Shaping a minibinder against ZapA

The binder covers a mostly helical surface of ZapA, a cell division protein, here from Nitrososphaerota. Aromatic and aliphatic side chains run through this patch, with acidic residues among them and a loop that presents a tyrosine. All structures and binding effects described here come from computation, and none has been measured in a laboratory.

The target sequence, which may be one domain of the protein: MITKQITVNGNTYKVILTDQVISYVNSLKRLYENTSYEDPETFEQVSSEIAATVGEIATAIDPPADEGDLDGIIQEIIRSVDSRAAEMEQQLSKSRSSR

The starting design, a minibinder of 78 residues: SLRRRERELRYEVWLLPKEIHDIVKAKGLPKKIIYTAIFLTPKAFAKAKKAKTRREKIRILEKGVSQLKGILAYVKAA

Predicted starting complex, target first:
């Protein structure tokens, strides 16, 4: 469990990165990266999933995100999770058991 | 009708991120522009879903479309 401090537009936020929050962040990353533009119905389904996932992550932001800051906070959280995951993946693969 | 107007706005909320994405790729602009454009769409849908009247839903969707059109104009000019 990690607490991350993020400043967006001069406002400072604390984000508690529990395993559950990190899981939602990774899901959101996949949704952003793999968004389909095939047709409006498929896109609306992906948008609904993004909104739900963002809603879960937003509960971990203290104080609650200002409307204009939320996108910036989310992008910084994704960057932090990616950087930390890459570092931990390298460390874990050196000492990982088969579980 | 208001139903037709809502349907047209939902179509634009789908179309605009697609156009922005294509231009960002073609010009090699930062990918974060795409993420902001995609973020505005679920925000508009979620806020419109909570609206109590169709007129309010339309106002919310129009704001989302206006923001997306601003990004589109930016990437076209970039």
């Amino acid at each position: 469990m990690i607490t991350k401090q993020i400043t967006v537009n001069g406002n400072t936020y604390k984000v508690i990165l529990t395993d559950q929050v990190i899981s939602y962040v990774n899901s959101l990353k996949r949704l952003y990266e793999n968004t389909s533009y095939e047709d409006p119905e498929t896109f609306e389904q992906v948008s609904s999933e993004i909104a739900a996932t963002v809603g879960e992550i937003a509960t971990a932001i203290d104080p609650p995100a200002d409307e204009g800051d939320l996108d910036g906070i989310i992008q910084e959280i994704i960057r932090s999770v990616d950087s930390r995951a890459a570092e931990m993946e390298q460390q874990l693969s050196k000492s990982r058991s088969s579980r | 009708s208001l139903r037709r107007r809502e349907r047209e706005l939902r179509y634009e909320v789908w179309l605009l991120p697609k156009e922005i994405h294509d231009i960002v790729k073609a010009k090699g602009l930062p990918k974060k522009i795409i993420y902001t454009a995609i973020f505005l769409t679920p925000k508009a849908f979620a806020k419109a879903k909570k609206a109590k009247t169709r007129r309010e839903k339309i106002r919310i969707l129009e704001k989302g479309v206006s923001q997306l059109k601003g990004i589109l104009a930016y990437v076209k000019a970039a």

On the binder's first helix, Trp14, Pro17, Lys18 and His21 cover the target's stretch from Tyr37 to Phe43. On the second, Tyr35 and Ile38 meet the target's Tyr32, Phe39 lies against its Val54, Leu70 and Asp71, and Pro42 faces its Ser47, Ile50 and Ala51. Each trial alters the current lead, meaning the best design so far, and is compared with it. The starting design holds that role to begin with.

Trial 1 combines Lys18Leu and Thr41Tyr, and predicted affinity is far down. In the current lead, Lys18 rests against the target's Tyr37 and Thr41 against its Phe43. The variant cannot be placed reliably on the target, so its contacts are unknown. A tyrosine may be too bulky for the threonine's place, but the effects of the two changes cannot be separated.

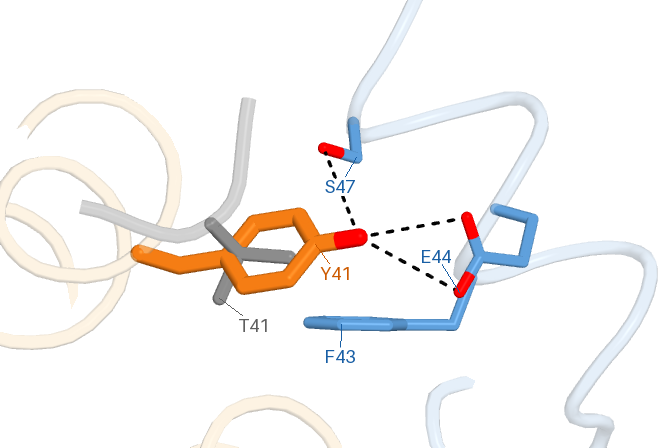
Thr41Tyr, with the old side chain in gray, the new one in orange and the target's Phe43, Glu44 and Ser47 in blue. In every panel, a dashed line is a polar contact in that particular model; some don't hold up in repeat predictions, and the text doesn't count them.

Once Trp14Phe is made in trial 2, the modelled interaction with the target is weakened. Tryptophan lies against the target's Asp39, Pro40 and Phe43 and donates a hydrogen bond to the backbone of Tyr37. Phenylalanine touches the same residues but has no donor, and further along, the binder's Pro42 loses touch with the target's Ala51. Either loss could contribute.

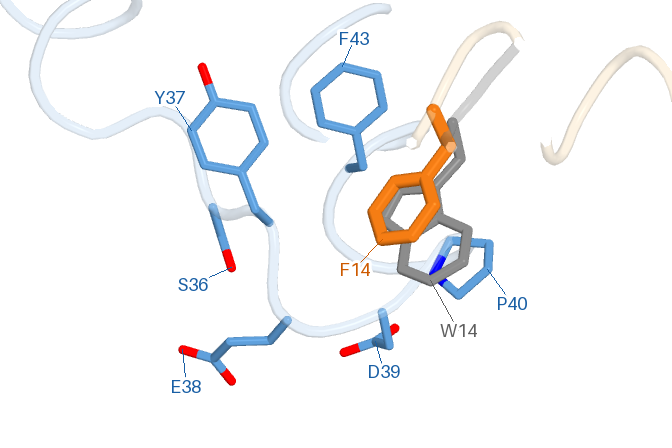
Trp14Phe beside the target's Tyr37, Asp39, Pro40 and Phe43.

Binding-wise, the Trp14His variant of trial 3 is predicted to be severely impaired. No dependable bound arrangement emerges. Histidine can donate a hydrogen bond, but its ring is smaller and more polar than tryptophan's, and probably a poor cover for the target's Pro40 and Phe43.

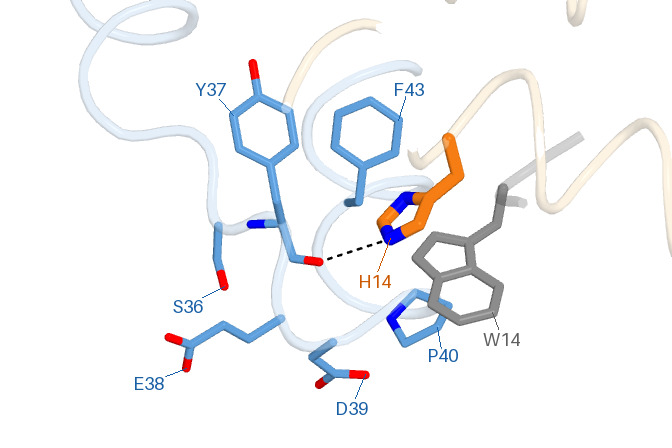
Trp14His with the target's residues from Ser36 to Pro40, and Phe43.

Trial 4 pairs Tyr35Val with Pro42Arg, and computed affinity drops steeply. The original residues contact the target's Tyr32 and its Ser47, Ile50 and Ala51, respectively, while the variant's position is uncertain. Valine gives up an aromatic face, and arginine brings a long, charged chain to an uncharged spot. Either might be responsible.

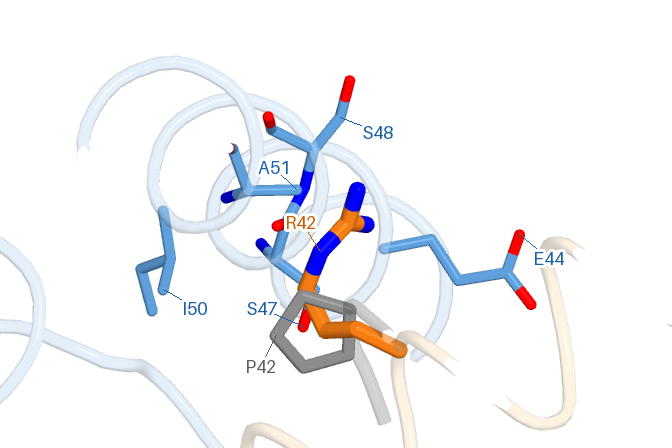
Pro42Arg near the target's Glu44, Ser47, Ile50 and Ala51.

With Pro42Lys made alone in trial 5, the predicted interaction is badly undermined. The binder again has no well-defined placement, and this time the loss traces to one position. The surface formed by the target's Ser47, Ile50 and Ala51 accepts a compact proline, and likely offers neither room nor a charge partner for lysine.

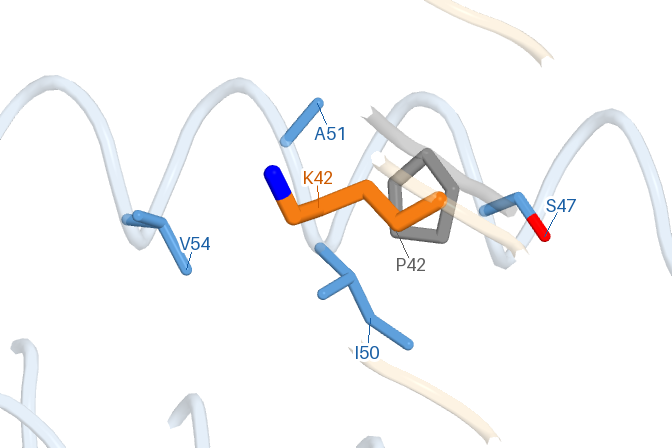
Pro42Lys with the target's Ser47, Ile50, Ala51 and Val54.

In terms of binding, trial 6's Tyr11Gln variant is expected to be much poorer. The binder's Tyr11 has no consistent contact with the target in the current lead, and the variant yields no trustworthy complex, so contacts do not explain the result. The ring may help support the binder's own structure or the edge of the interface.

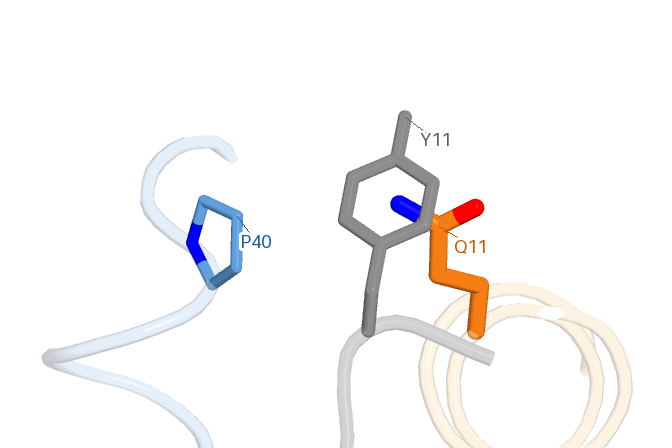
Tyr11Gln and the target's Pro40.

Trial 7 makes Trp14Lys, and predicted affinity falls a long way. Where the lysine would sit is unclear. A flexible, charged chain presumably cannot replace the broad ring that lies on the target's Pro40 and Phe43, even with acidic target residues such as Asp39 close by.

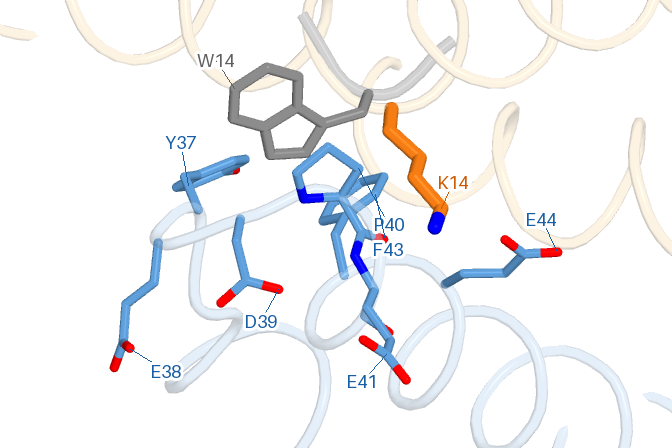
Trp14Lys, with the variant laid onto the earlier design's pose, among the target's Tyr37, Asp39, Pro40, Phe43 and Glu44.

Once Trp14Tyr is in place in trial 8, the modelled interaction is weaker. The loss is smaller than with histidine or lysine, which suggests that a large aromatic ring preserves some of tryptophan's fit against the target's Pro40 and Phe43. The variant's placement is too uncertain to confirm this.

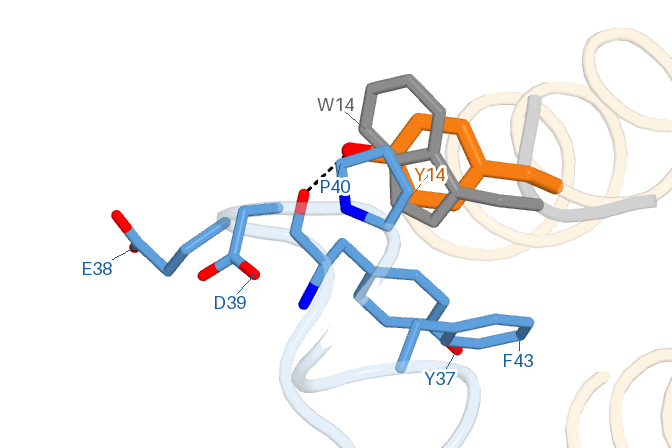
Trp14Tyr alongside the target's Tyr37, Glu38, Asp39, Pro40 and Phe43.

For binding, the variant carrying Lys18Leu and Pro42Gln in trial 9 is predicted to be heavily impaired. It alters the residues facing the target's Tyr37 and its Ser47 region, and no reliable new contacts can be read. Glutamine may be too long and polar for position 42, but Lys18Leu has not been tested alone and could share the blame.

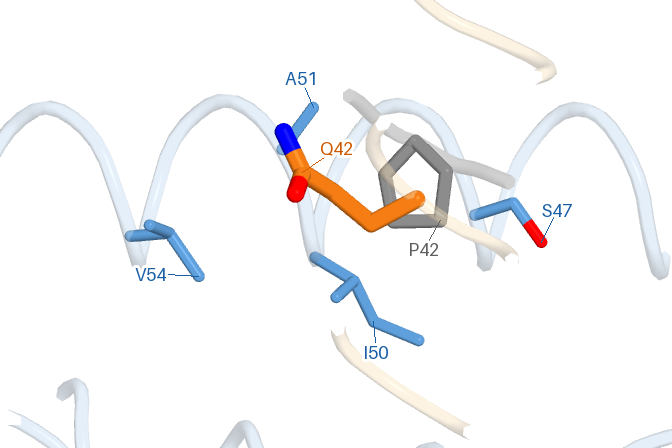
Pro42Gln near the target's Ser47, Ile50, Ala51 and Val54.

Trial 10 brings Ile34Gln together with Tyr35Arg, and computed affinity is about level. Ile34 only grazes the target's Tyr37, whereas glutamine forms a hydrogen bond to it. Arg35 keeps the contact with the target's Tyr32, reaches Ile78 and hydrogen bonds to Gln75, while the binder's Thr36 loses its own bond to that glutamine. Gains and losses may cancel, and the starting design remains the current lead.

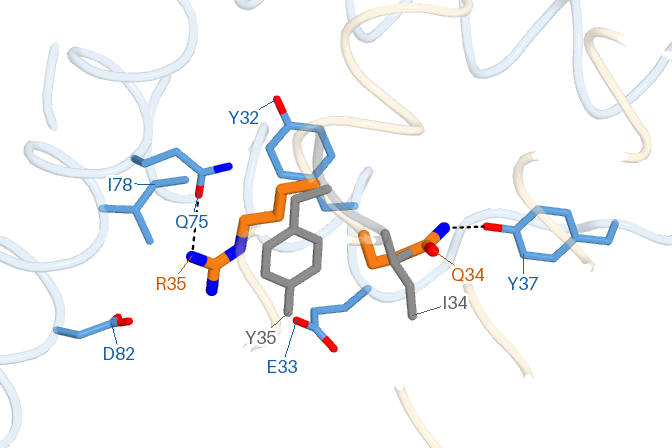
Tyr35Arg and Ile34Gln with the target's Tyr32, Tyr37, Gln75 and Ile78.

Once Pro42Ala is made in trial 11, the predicted interaction is greatly strengthened. Alanine still meets the target's Ser47 and Ile50, though no longer Ala51, and the binder's Tyr35 gains contact with the target's Gln75. These modest shifts hardly account for so large a gain, and the likelier cause is the backbone. Proline lacks the amide hydrogen that a helix uses for its internal hydrogen bonds, while alanine favors a helix and is still small. Pro42Ala is carried forward in the current lead.

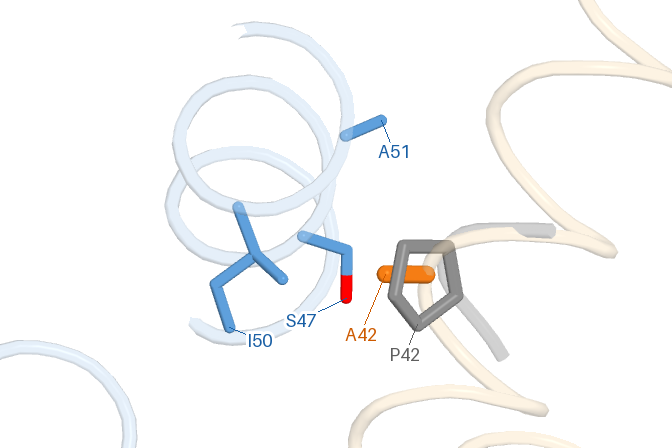
Pro42Ala facing the target's Ser47, Ile50 and Ala51.

Binding-wise, the Ile34Met variant of trial 12 is essentially unchanged in the prediction. Methionine, like isoleucine, only brushes the target's Tyr37. Nearby, the binder's Tyr35 picks up the target's Ile78, and the binder's Ile38 lets go of the target's Thr35. The swap seems to bury little new surface, and it is not kept.

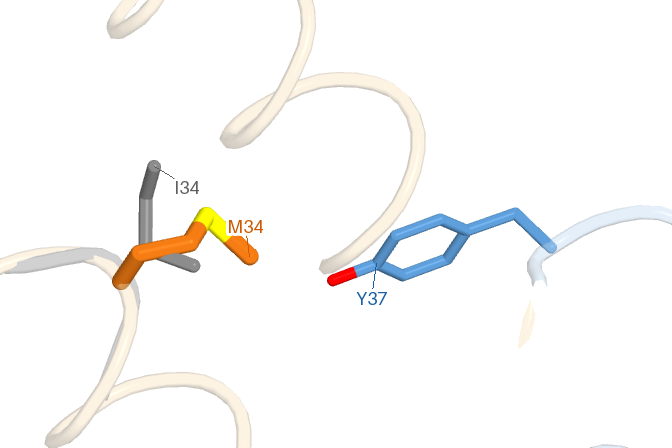
Ile34Met next to the target's Tyr37.

Trial 13 returns to Trp14Phe, now alongside Ala42, and predicted affinity is up. As before, phenylalanine lies against the target's Tyr37, Asp39, Pro40 and Phe43 without the backbone hydrogen bond. The binder's Phe45 also loses contact with the target's Phe43, so the contacts offer no clear reason for the gain. Perhaps removing the proline lets the helices settle in a way that suits the smaller ring. The same change can evidently hurt in one background and help in another. The current lead now carries Trp14Phe and Pro42Ala.

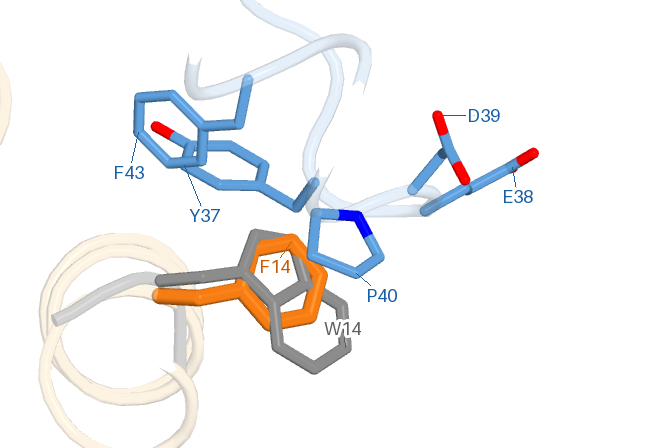
Trp14Phe among the target's Tyr37, Glu38, Asp39, Pro40 and Phe43.

With Tyr35Arg made alone in trial 14, the modelled interaction stays about as it is in the current lead. Tyrosine here touches the target's Tyr32, Glu33 and Gln75, with a hydrogen bond to Glu33. Arginine touches Tyr32, Gln75 and Ile78 and bonds to Gln75 instead. Both side chains offer a packing surface with a polar tip, which may explain the even trade. Tyr35 stays.

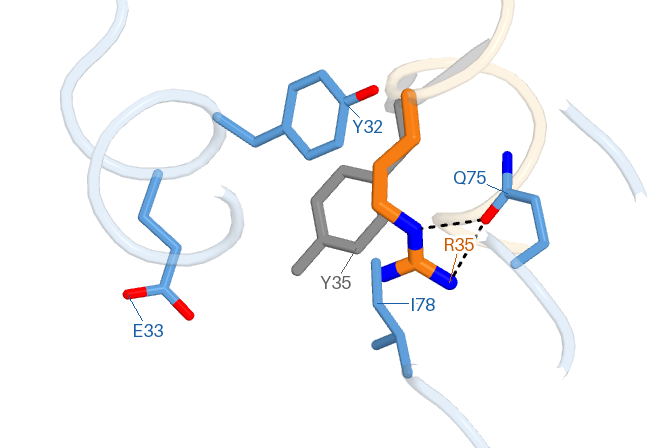
Tyr35Arg beside the target's Tyr32, Glu33, Gln75 and Ile78.

As for binding, trial 15's Ala42Tyr variant is computed to be strongly impaired. Tyrosine keeps alanine's contacts with the target's Ser47 and Ile50 and extends to Ala51 and Val54. However, the binder's Phe39 loses the target's Val54, and the binder's Phe45 loses the target's Ser47. The large ring appears to win its contacts by displacing its neighbors, so alanine is retained.

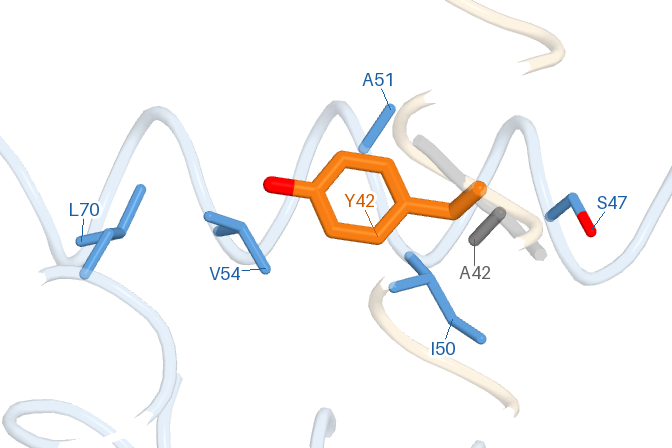
Ala42Tyr with the target's Ser47, Ile50, Ala51, Val54 and Leu70.

Trial 16 combines Lys32Trp and Ile34Phe, and expected affinity is sharply down. Lys32 has a backbone hydrogen bond to the target's Gln75 and sits near the like-charged Arg79. Tryptophan instead lies against the target's Gln75, Arg79 and Asp82, while Phe34 settles on its Tyr37. Meanwhile, the binder loses the salt bridge from Lys31 to the target's Glu33, the hydrogen bond from Thr36 to its Asp71, and the contact from Tyr35 to its Gln75. The added bulk may shift the helix off these partners, though neither change can be singled out.

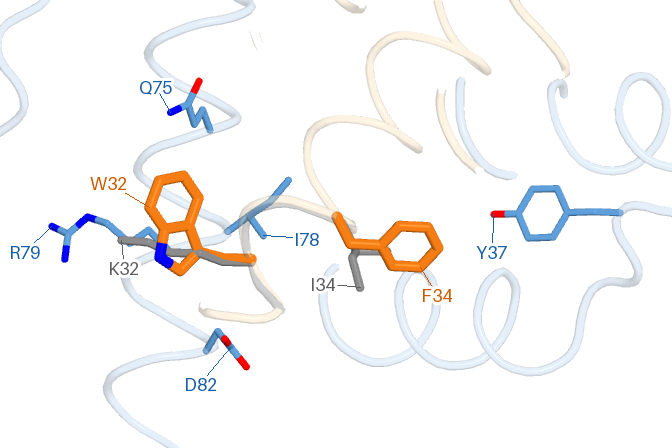
Lys32Trp and Ile34Phe, with the old binder laid onto the new pose, near the target's Tyr37, Gln75, Arg79 and Asp82.

Once Ile38Met and Lys43Met are made in trial 17, the predicted interaction is strengthened. Met38 keeps isoleucine's contacts with the target's Tyr32 and Thr35 and also reaches Tyr37, Phe43 and Ile50. Met43 gives up lysine's salt bridge with the target's Glu67 and lies on Ala51 and Val54, and the binder's Phe45 regains the target's Phe43. Flexible, unbranched side chains plausibly follow this hydrophobic surface well, although the credit belongs to the pair. Both changes are kept.

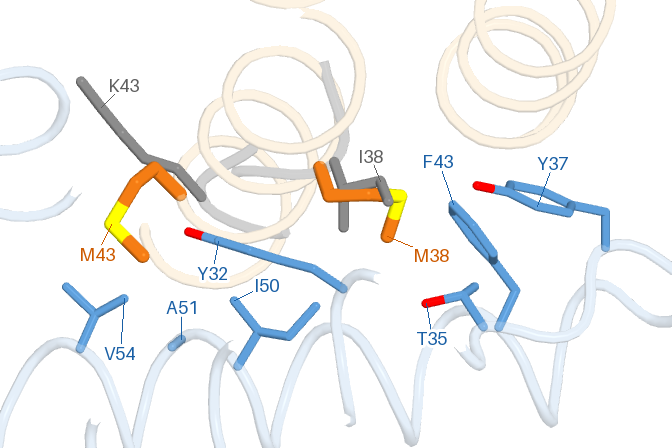
Ile38Met and Lys43Met with the target's Tyr32, Thr35, Tyr37, Phe43, Ile50, Ala51 and Val54.

The best design overall therefore carries Trp14Phe, Ile38Met, Pro42Ala and Lys43Met. It is predicted to bind far better than the starting design, and its interface is modelled with confidence.

Its sequence: SLRRRERELRYEVFLLPKEIHDIVKAKGLPKKIIYTAMFLTAMAFAKAKKAKTRREKIRILEKGVSQLKGILAYVKAA

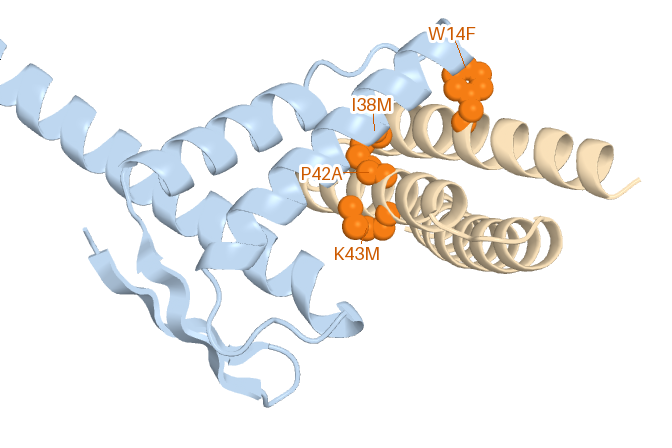
The whole final complex, with the target in pale blue, the binder in pale orange and the side chains that differ from the start as orange spheres.

Against this target, the predictions favor a binder whose second helix lays hydrophobic side chains along the surface from the target's Phe43 through Ile50 to Val54. The clearest preference is at binder position 42, which wants a small, helix-friendly residue such as alanine. Proline, lysine and tyrosine all fare much worse. Around it, Met38 and Met43 are favored as a pair, with Phe39 and Phe45 completing the packing. On the first helix, position 14 wants a hydrophobic aromatic ring over the target's Pro40 and Phe43, with phenylalanine preferred to tryptophan once Ala42 is present.

Around this core, the best model has salt bridges from the binder's Arg10, Lys31 and Lys47 to the target's Glu44, Glu33 and Glu67, respectively, and hydrogen bonds from the binder's Thr36 to the target's Asp71 and Gln75. Binder position 35 accepts tyrosine or arginine, and position 34 isoleucine or methionine. The predictions favor keeping Tyr11, which rests on the target's Pro40 in the final complex. They argue against histidine or lysine at position 14, against leucine at 18 combined with tyrosine at 41, and against paired aromatics at 32 and 34, where new contacts come at the expense of existing ones.